# Nanobody design against a Nocardia DUF397 domain-containing protein

Target sequence: MSEAQISGETSWFKSSFSRDAATCVEVRFTRTTVLIRDSKYFHNPANPPAAQPIITIPIESWTRFLDLVLGQDVSAPGLPAVRVHPDGGATLTAENGTALTYTPAEWVAYTSGVRVGEFAAA

Starting nanobody, numbered sequentially along the chain: QVQLQESGGGLVQAGGSLRLSCAASAALTRNTIMGWYRQAPGKERAAAAAADSGGGTAAADSVKGRFTISRDNAKNTVYLQMNSLKPEDTAVYYCAAIRVTRGRTDYWGQGTQVTVSS

Modelled complex:
């Protein structure tokens, strides 16, 4: 068994329901936080990699955020707002104003992974 | 260690049906996702459908309404009913049991070819 996950840190990963790594919700665990980004950012080659928007969530709040994602609709300090659009896409907005907008396909793939436990914190 | 035994793949005409089954050699814990993952030539392997141990399921948008996953925890077995098959469903289908705790331990079957002819 690998001990690589004892610290709780991961590389960036996506839902196994995503068909395309270039158009997906990506998540990375650190020891104290969970990072969220949008892989579409790199579709525009003028986008500087160092400026990629990243939403950060304290690791102890991650399970509550997943409840928001699945429609438990509870706002809490320190958690991004989740707004699902009429077409099924979603926008995540952090308290500092950082926003990530996902297409319906990206969002459905992400929520499918959440529903079956792919994004659970260890 | 857990071994996964797949069955049910093959060649079928478009519009047809197949039923895949996958039995695990040992009981799996409640933190285990079982599912069917497919890889077409030149594509990334991606979930077609998966189930957690508590009755939660999900399916890829491209197969929703056509594929149904079911899981029998007492038999350590997961099934995939594939209806209304299309040529784009052609892929190697892998059963996997994925434990999402402490270093994420994945158990994979050898894969079974599903070929849908037009």
């Amino acid at each position: 068994m690998s001990e690589a996950q004892i610290s709780g840190e991961t590389s960036w990963f996506k839902s196994s329901f995503s068909r395309d790594a270039a158009t997906c919700v990506e998540v990375r665990f650190t020891r104290t936080t969970v990072l969220i980004r949008d892989s579409k950012y790199f579709h525009n080659p003028a986008n500087p990699p160092a400026a990629q928007p990243i939403i950060t969530i304290p690791i102890e709040s991650w399970t509550r955020f997943l409840d928001l994602v699945l429609g438990q609709d509870v706002s809490a300090p320190g958690l991004p707002a989740v707004r699902v659009h009429p077409d099924g896409g979603a926008t995540l907005t952090a308290e500092n104003g950082t926003a990530l907008t996902y297409t319906p396909a990206e969002w459905v793939a992400y929520t499918s992974g959440v529903r079956v436990g792919e994004f659970a914190a260890a | 260690q857990v071994q996964l035994q797949e069955s049910g793949g093959g060649l079928v005409q478009a519009g047809g049906s197949l039923r895949l089954s996958c039995a695990a050699s040992a009981a799996l814990t409640r933190n285990t996702i079982m599912g069917w993952y497919r890889q077409a030539p030149g594509k990334e392997r991606a979930a077609a459908a998966a189930a957690d141990s508590g009755g939660g399921t999900a399916a890829a948008d491209s197969v929703k309404g056509r594929f149904t996953i079911s899981r029998d925890n007492a038999k350590n077995t997961v099934y995939l009913q594939m209806n209304s098959l299309k040529p784009e469903d052609t892929a190697v289908y892998y059963c996997a049991a994925i434990r999402v705790t402490r270093g994420r331990t994945d158990y994979w079957g050898q894969g079974t070819q599903v070929t849908v002819s037009s």

All structures and binding outcomes here are computed predictions, not measurements.

## Candidate 1

The binder's isoleucine 33 changes to glycine and threonine 105 to valine. Ile33, in CDR1, rests against target Val116, Gly117 and Glu118, while Thr105, in CDR3, makes no consistent contact. The pair is predicted to be severely damaging, and no reliable complex emerges. Losing Ile33's hydrophobic surface is a plausible cause, though neither substitution is tested alone.

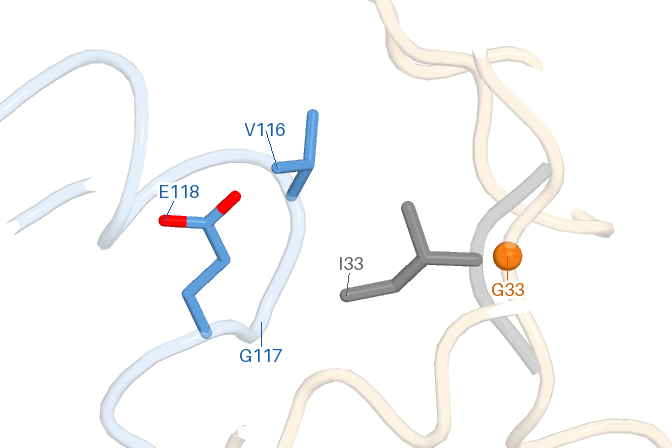
Isoleucine 33 to glycine, overlaid on the earlier pose by target Val116, Gly117 and Glu118 (old side chain gray, new orange, target blue). The close-ups each come from a single predicted structure, whose polar contacts are dashed; some don't hold up in repeat predictions, and the text doesn't count them.

## Candidate 2

In the binder's CDR2, glycine 56, which grazes target Val116, becomes serine. This is predicted to be advantageous, and it becomes the current lead. Ser56 only brushes target Arg115 and Val116, while binder Val100 gains packing against target Glu118. The benefit may be indirect, perhaps through a less flexible loop.

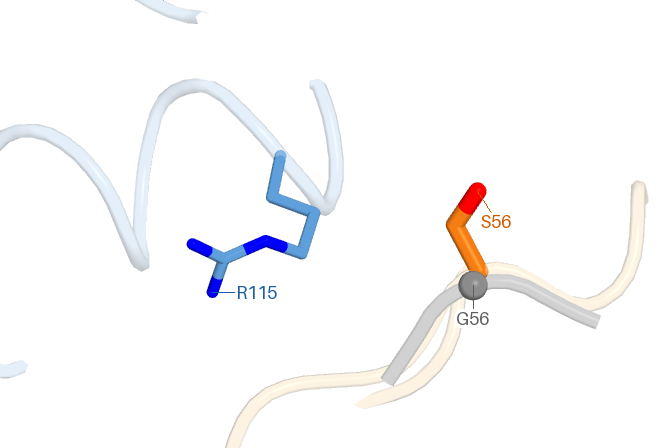
Glycine 56 to serine, with target Arg115.

## Candidate 3

The substitution is alanine 50 to glutamine, at a CDR2 position lying against target Phe17. The prediction is heavily damaging, with no dependable binding mode. A longer, polar side chain probably fits poorly beside the aromatic ring.

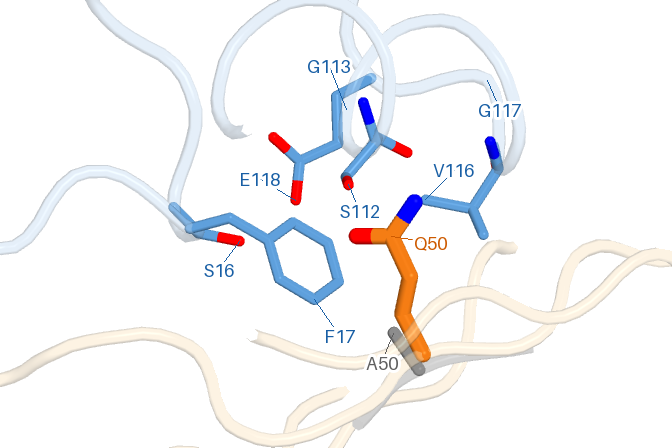
Alanine 50 to glutamine, overlaid on the earlier pose near target Ser16, Phe17 and Val116.

## Candidate 4

This candidate combines serine 56 to tryptophan with arginine 102 to leucine. Binder Ser56 skims target Arg115 and Val116, and Arg102, in CDR3, lies against target Gly8, Phe29 and Ala122. Together they are predicted to be very damaging, leaving the placement uncertain. Either tryptophan's bulk or the loss of arginine's reach and charge could be responsible.

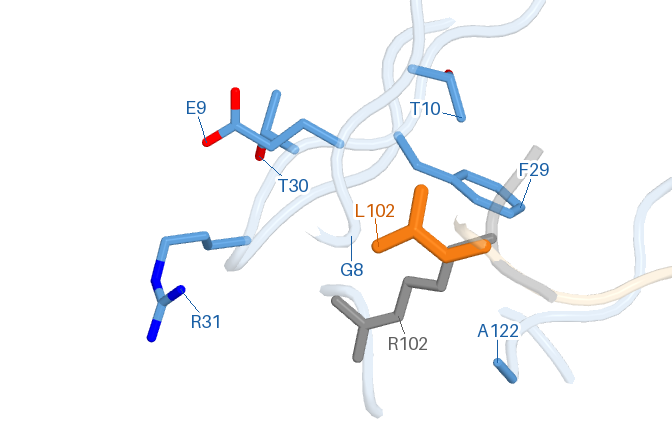
Arginine 102 to leucine, overlaid on the earlier pose near target Gly8, Phe29 and Ala122.

## Candidate 5

Binder serine 56, in light contact with target Arg115 and Val116, changes to aspartate. The substitution is predicted to be tolerated, with essentially no change, so the current lead keeps serine. Asp56 makes the same faint contacts and no salt bridge, suggesting that either small polar residue serves here.

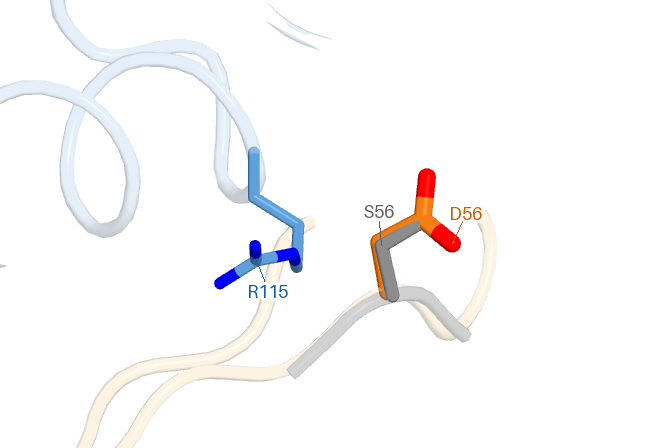
Serine 56 to aspartate, with target Arg115.

## Candidate 6

In CDR3, arginine 104 changes to tyrosine. The arginine only grazes target Phe13 and Glu118. A strongly damaging effect is predicted, and the binder finds no convincing position. Its positive charge near target Glu118 may matter more than the light contact suggests.

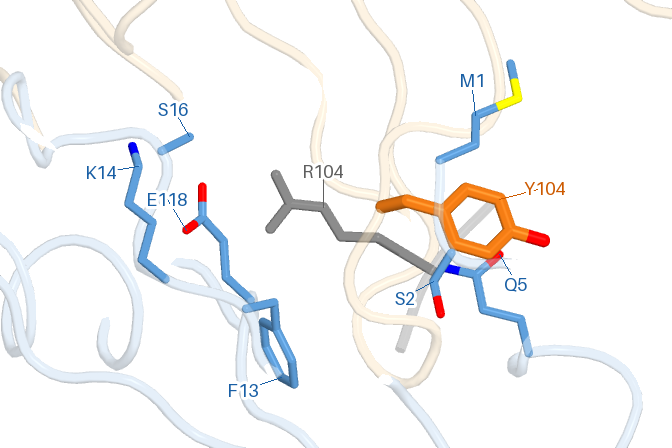
Arginine 104 to tyrosine, overlaid on the earlier pose near target Phe13 and Glu118.

## Candidate 7

The binder takes arginine 102 to tryptophan and threonine 105 to isoleucine. Arg102 sits against target Gly8, Phe29 and Ala122, whereas Thr105 has no lasting contact. The combination is predicted to be damaging. Trp102 keeps those neighbors and adds target Glu9 and Ile59, Ile105 stays unengaged, and binder Val100 loses target Glu118. Broader packing may not make up for the lost charge or a shifted loop.

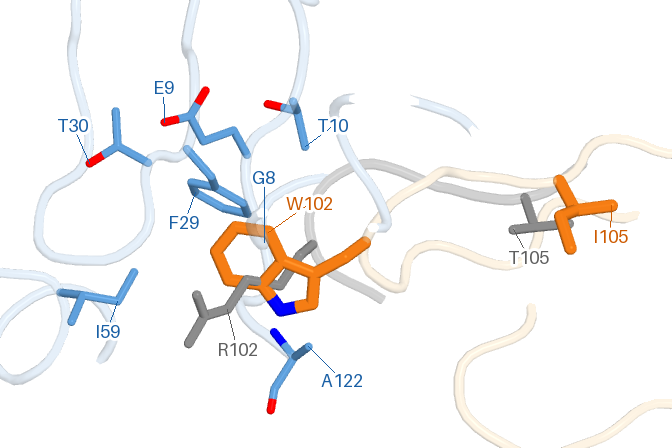
Arginine 102 to tryptophan and threonine 105 to isoleucine, with target Gly8, Glu9, Phe29, Ile59 and Ala122.

## Candidate 8

The substitutions are isoleucine 33 to glutamate, arginine 102 to methionine and aspartate 106 to methionine. Binder Ile33 covers target Val116 through Glu118, Arg102 meets target Gly8, Phe29 and Ala122, and Asp106, in CDR3, has no steady partner. The set is predicted to be severely damaging and yields no trustworthy complex. An acid beside target Glu118 could be repelled, but the individual effects cannot be separated.

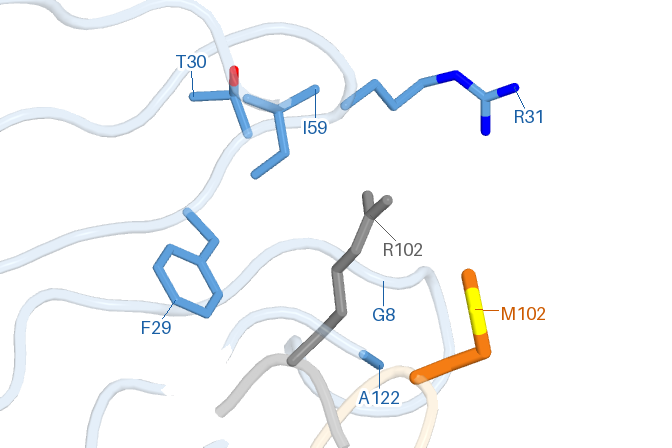
Arginine 102 to methionine, overlaid on the earlier pose near target Gly8, Phe29 and Ala122.

## Candidate 9

Here alanine 58 changes to glutamate and threonine 101 to glycine. Binder Ala58, in CDR2, contacts target Phe17 and Ser112, while Thr101, in CDR3, just reaches target Ala122. The pair is predicted to be highly advantageous and becomes the current lead.

Glu58 retains alanine's packing and, on the target helix, adds contact with Val116, a hydrogen bond to Ser112 and a salt bridge with Arg115. Gly101 forms a backbone hydrogen bond with target Ala120. Binder Arg102 leaves target Ala122 and hydrogen-bonds to the backbone of target Arg31 and Ala121, while framework Glu44 gains contact with target Asp20. Charge pairing and a closer backbone fit may both contribute.

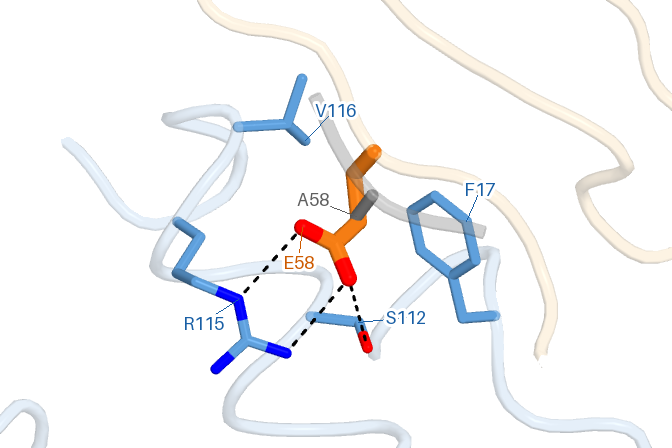
Alanine 58 to glutamate, with target Phe17, Ser112, Arg115 and Val116.

## Candidate 10

In CDR2, aspartate 52, which lightly touches target Val116, becomes leucine. The modelled effect is strongly damaging. Leu52 makes the same marginal contact, so the contacts do not explain the loss. Aspartate may help to shape the loop.

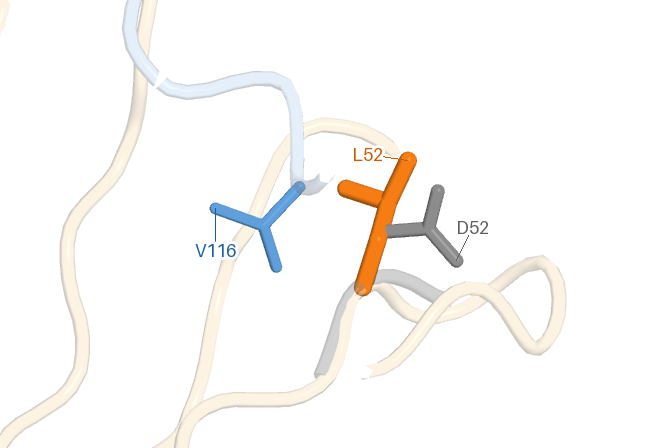
Aspartate 52 to leucine, with target Val116.

## Candidate 11

This candidate pairs alanine 50 to isoleucine with glutamate 58 to tyrosine. Binder Ala50 now rests on target Val116, and Glu58 contacts target Phe17 and Val116 while bonding with Ser112 and Arg115. The result is predicted to be very damaging, with no credible docking. Crowding at position 50 and loss of the salt bridge are both plausible causes.

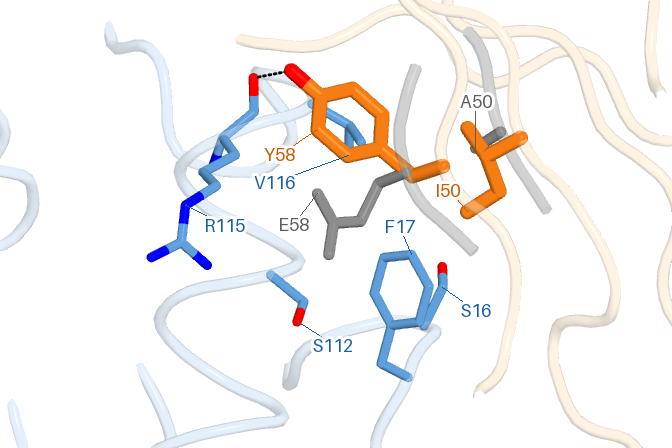
Glutamate 58 to tyrosine and alanine 50 to isoleucine, overlaid on the earlier pose near target Phe17, Arg115 and Val116.

## Candidate 12

CDR2 receives alanine 50 to methionine, alanine 51 to phenylalanine and aspartate 52 to leucine. Binder Ala50 packs against target Val116, which the other two only skim. These are predicted to be heavily damaging.

Met50 lies against target Ser16 and Phe17 instead, Phe51 still skims Val116, and Leu52 packs against it. Binder Tyr37 gains a hydrogen bond to target Ser16, and binder Arg104 a salt bridge with target Glu118. These gains leave the outcome unexplained, but Leu52 alone is already predicted to be costly.

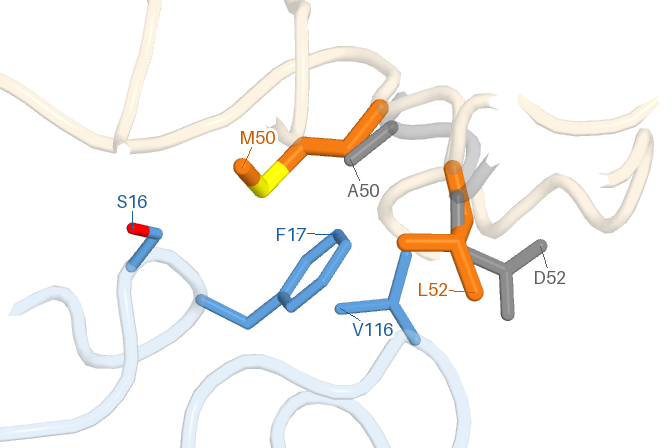
Alanine 50 to methionine and aspartate 52 to leucine, with target Ser16, Phe17 and Val116.

## Candidate 13

Arginine 104 to tyrosine returns, now in the lead carrying Glu58 and Gly101. Binder Arg104 still only brushes target Phe13 and Glu118. Again the prediction is severely damaging. Tyr104 holds no steady contact, binder Arg102 loses its hydrogen bond to target Arg31 and its packing on target Ile59, and binder Lys43 nears the like-charged target Arg19. Arg104 may therefore help to position CDR3.

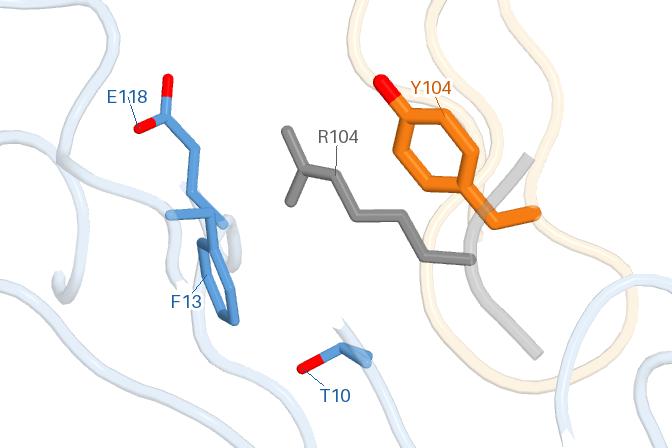
Arginine 104 to tyrosine, with target Thr10, Phe13 and Glu118.

## Candidate 14

Binder glutamate 58 changes to leucine. The glutamate touches target Phe17 and Val116, hydrogen-bonds to Ser112 and pairs with Arg115. Its replacement is predicted to be strongly damaging.

Leu58 keeps only the packing on target Phe17 and Ser112. Binder Arg102 trades target Phe29 and Ile59 for Arg31, and new contacts from binder Tyr37 to target Ser16 and binder Arg104 to target Phe13 do not compensate. Since leucine is similar in size, this lone substitution points to the importance of the carboxylate.

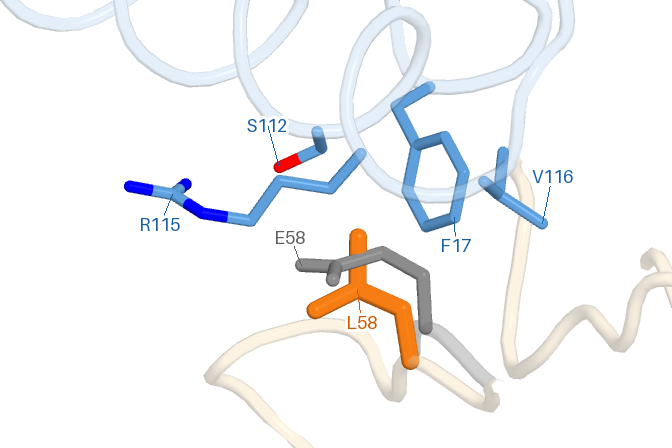
Glutamate 58 to leucine, with target Phe17, Ser112, Arg115 and Val116.

## Candidate 15

The substitutions are threonine 29 to serine, glycine 103 to aspartate and aspartate 106 to serine. Binder Thr29, in CDR1, and Asp106 have no regular contact, while Gly103, in CDR3, grazes target Gly8. The set is predicted to be advantageous and becomes the current lead.

Asp103 hydrogen-bonds to the backbone of target Gly8, and both serines remain unengaged. Binder Arg102 adds a backbone hydrogen bond with target Glu9, and binder Arg104 settles against target Phe13. Firmer anchoring of CDR3 is a likely explanation, although no substitution is isolated.

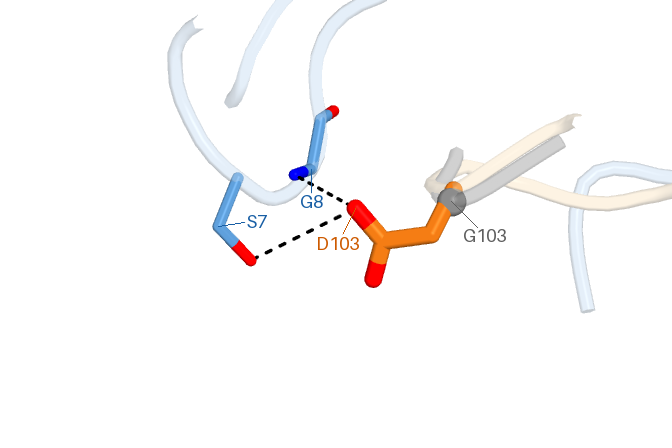
Glycine 103 to aspartate, with target Ser7 and Gly8.

## Candidate 16

Starting residues return through glutamate 58 to alanine, glycine 101 to threonine and aspartate 103 to glycine. Binder Glu58 pairs with target Arg115, while Gly101 and Asp103 bond to the backbone of target Ala120 and Gly8, respectively. The reversal is predicted to be damaging.

Ala58 retains only target Phe17 and Ser112, Thr101 grazes target Ala122, and Gly103 grazes target Ile6. Binder Glu44 and Val100 also lose contact with target Ala21 and Glu118. The missing polar bonds probably outweigh any relief from binder Lys64 no longer sitting near target Arg115.

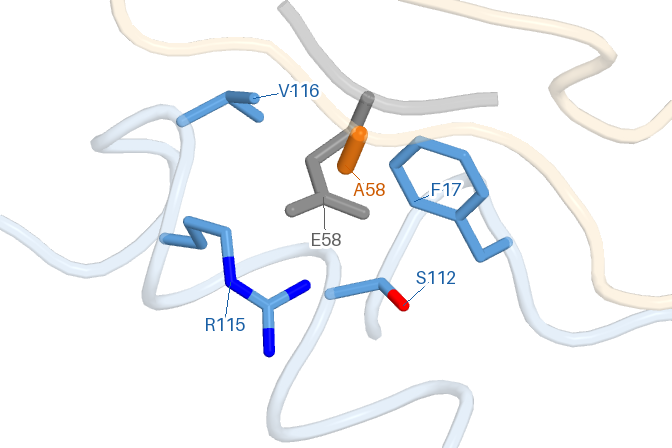
Glutamate 58 to alanine, with target Phe17, Ser112, Arg115 and Val116.

## Candidate 17

This candidate combines glutamate 58 to aspartate, glycine 101 to leucine and arginine 104 to tyrosine. Binder Glu58 bridges to target Arg115, Gly101 bonds to target Ala120, and Arg104 lies on target Phe13 while hydrogen-bonding to the Glu118 backbone. A severely damaging result is predicted, with no reliable arrangement. Tyr104 could suffice to explain it, so the costs of a shorter acid and a bulkier position 101 remain uncertain.

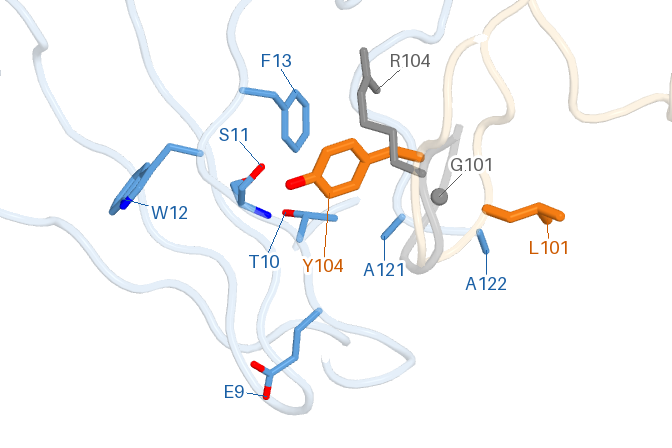
Arginine 104 to tyrosine and glycine 101 to leucine, overlaid on the earlier pose near target Phe13, Ala121 and Ala122.

## Final design

Candidate 15 is the best overall, carrying Ser29, Ser56, Glu58, Gly101, Asp103 and Ser106. It is predicted to bind far better than the starting nanobody, with a confidently modelled interface.

Final sequence: QVQLQESGGGLVQAGGSLRLSCAASAALSRNTIMGWYRQAPGKERAAAAAADSGGSTEAADSVKGRFTISRDNAKNTVYLQMNSLKPEDTAVYYCAAIRVGRDRTSYWGQGTQVTVSS

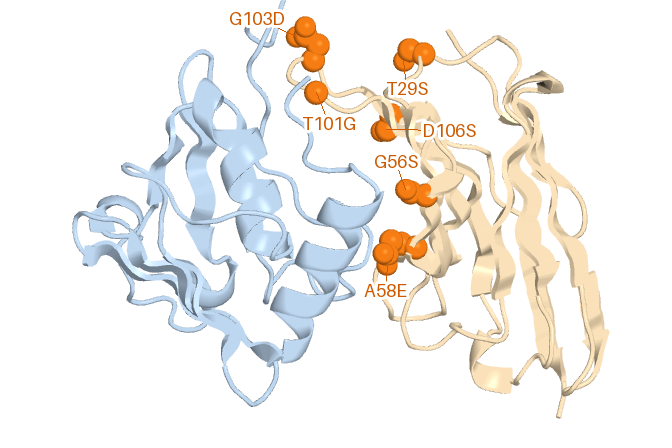
The final complex, with the target pale blue, the binder pale orange and side chains that differ from the start as orange spheres.

## What the target wants

The predictions favor glutamate at binder position 58, long enough to pack on target Phe17 and charged to pair with target Arg115. Nearby, they favor hydrophobic Ile33 against target Val116, small Ala50, Asp52, and a small polar residue at 56. Framework Tyr37, Glu44, Ala46 and Ala47 contact the target loop from Ser16 to Ala21, but none is varied.

In CDR3, the favored pattern is Val100 against target Glu118, Gly101 and Asp103 bonding to the target backbone, and arginines at 102 and 104 combining packing with hydrogen bonds. The evidence for binder positions 33 and 101 through 103 comes only from combined substitutions.

The predictions argue against tyrosine at binder position 104, leucine at 52 or 58, and larger side chains at 50. Candidates with added hydrophobic bulk fare poorly even when they gain contacts.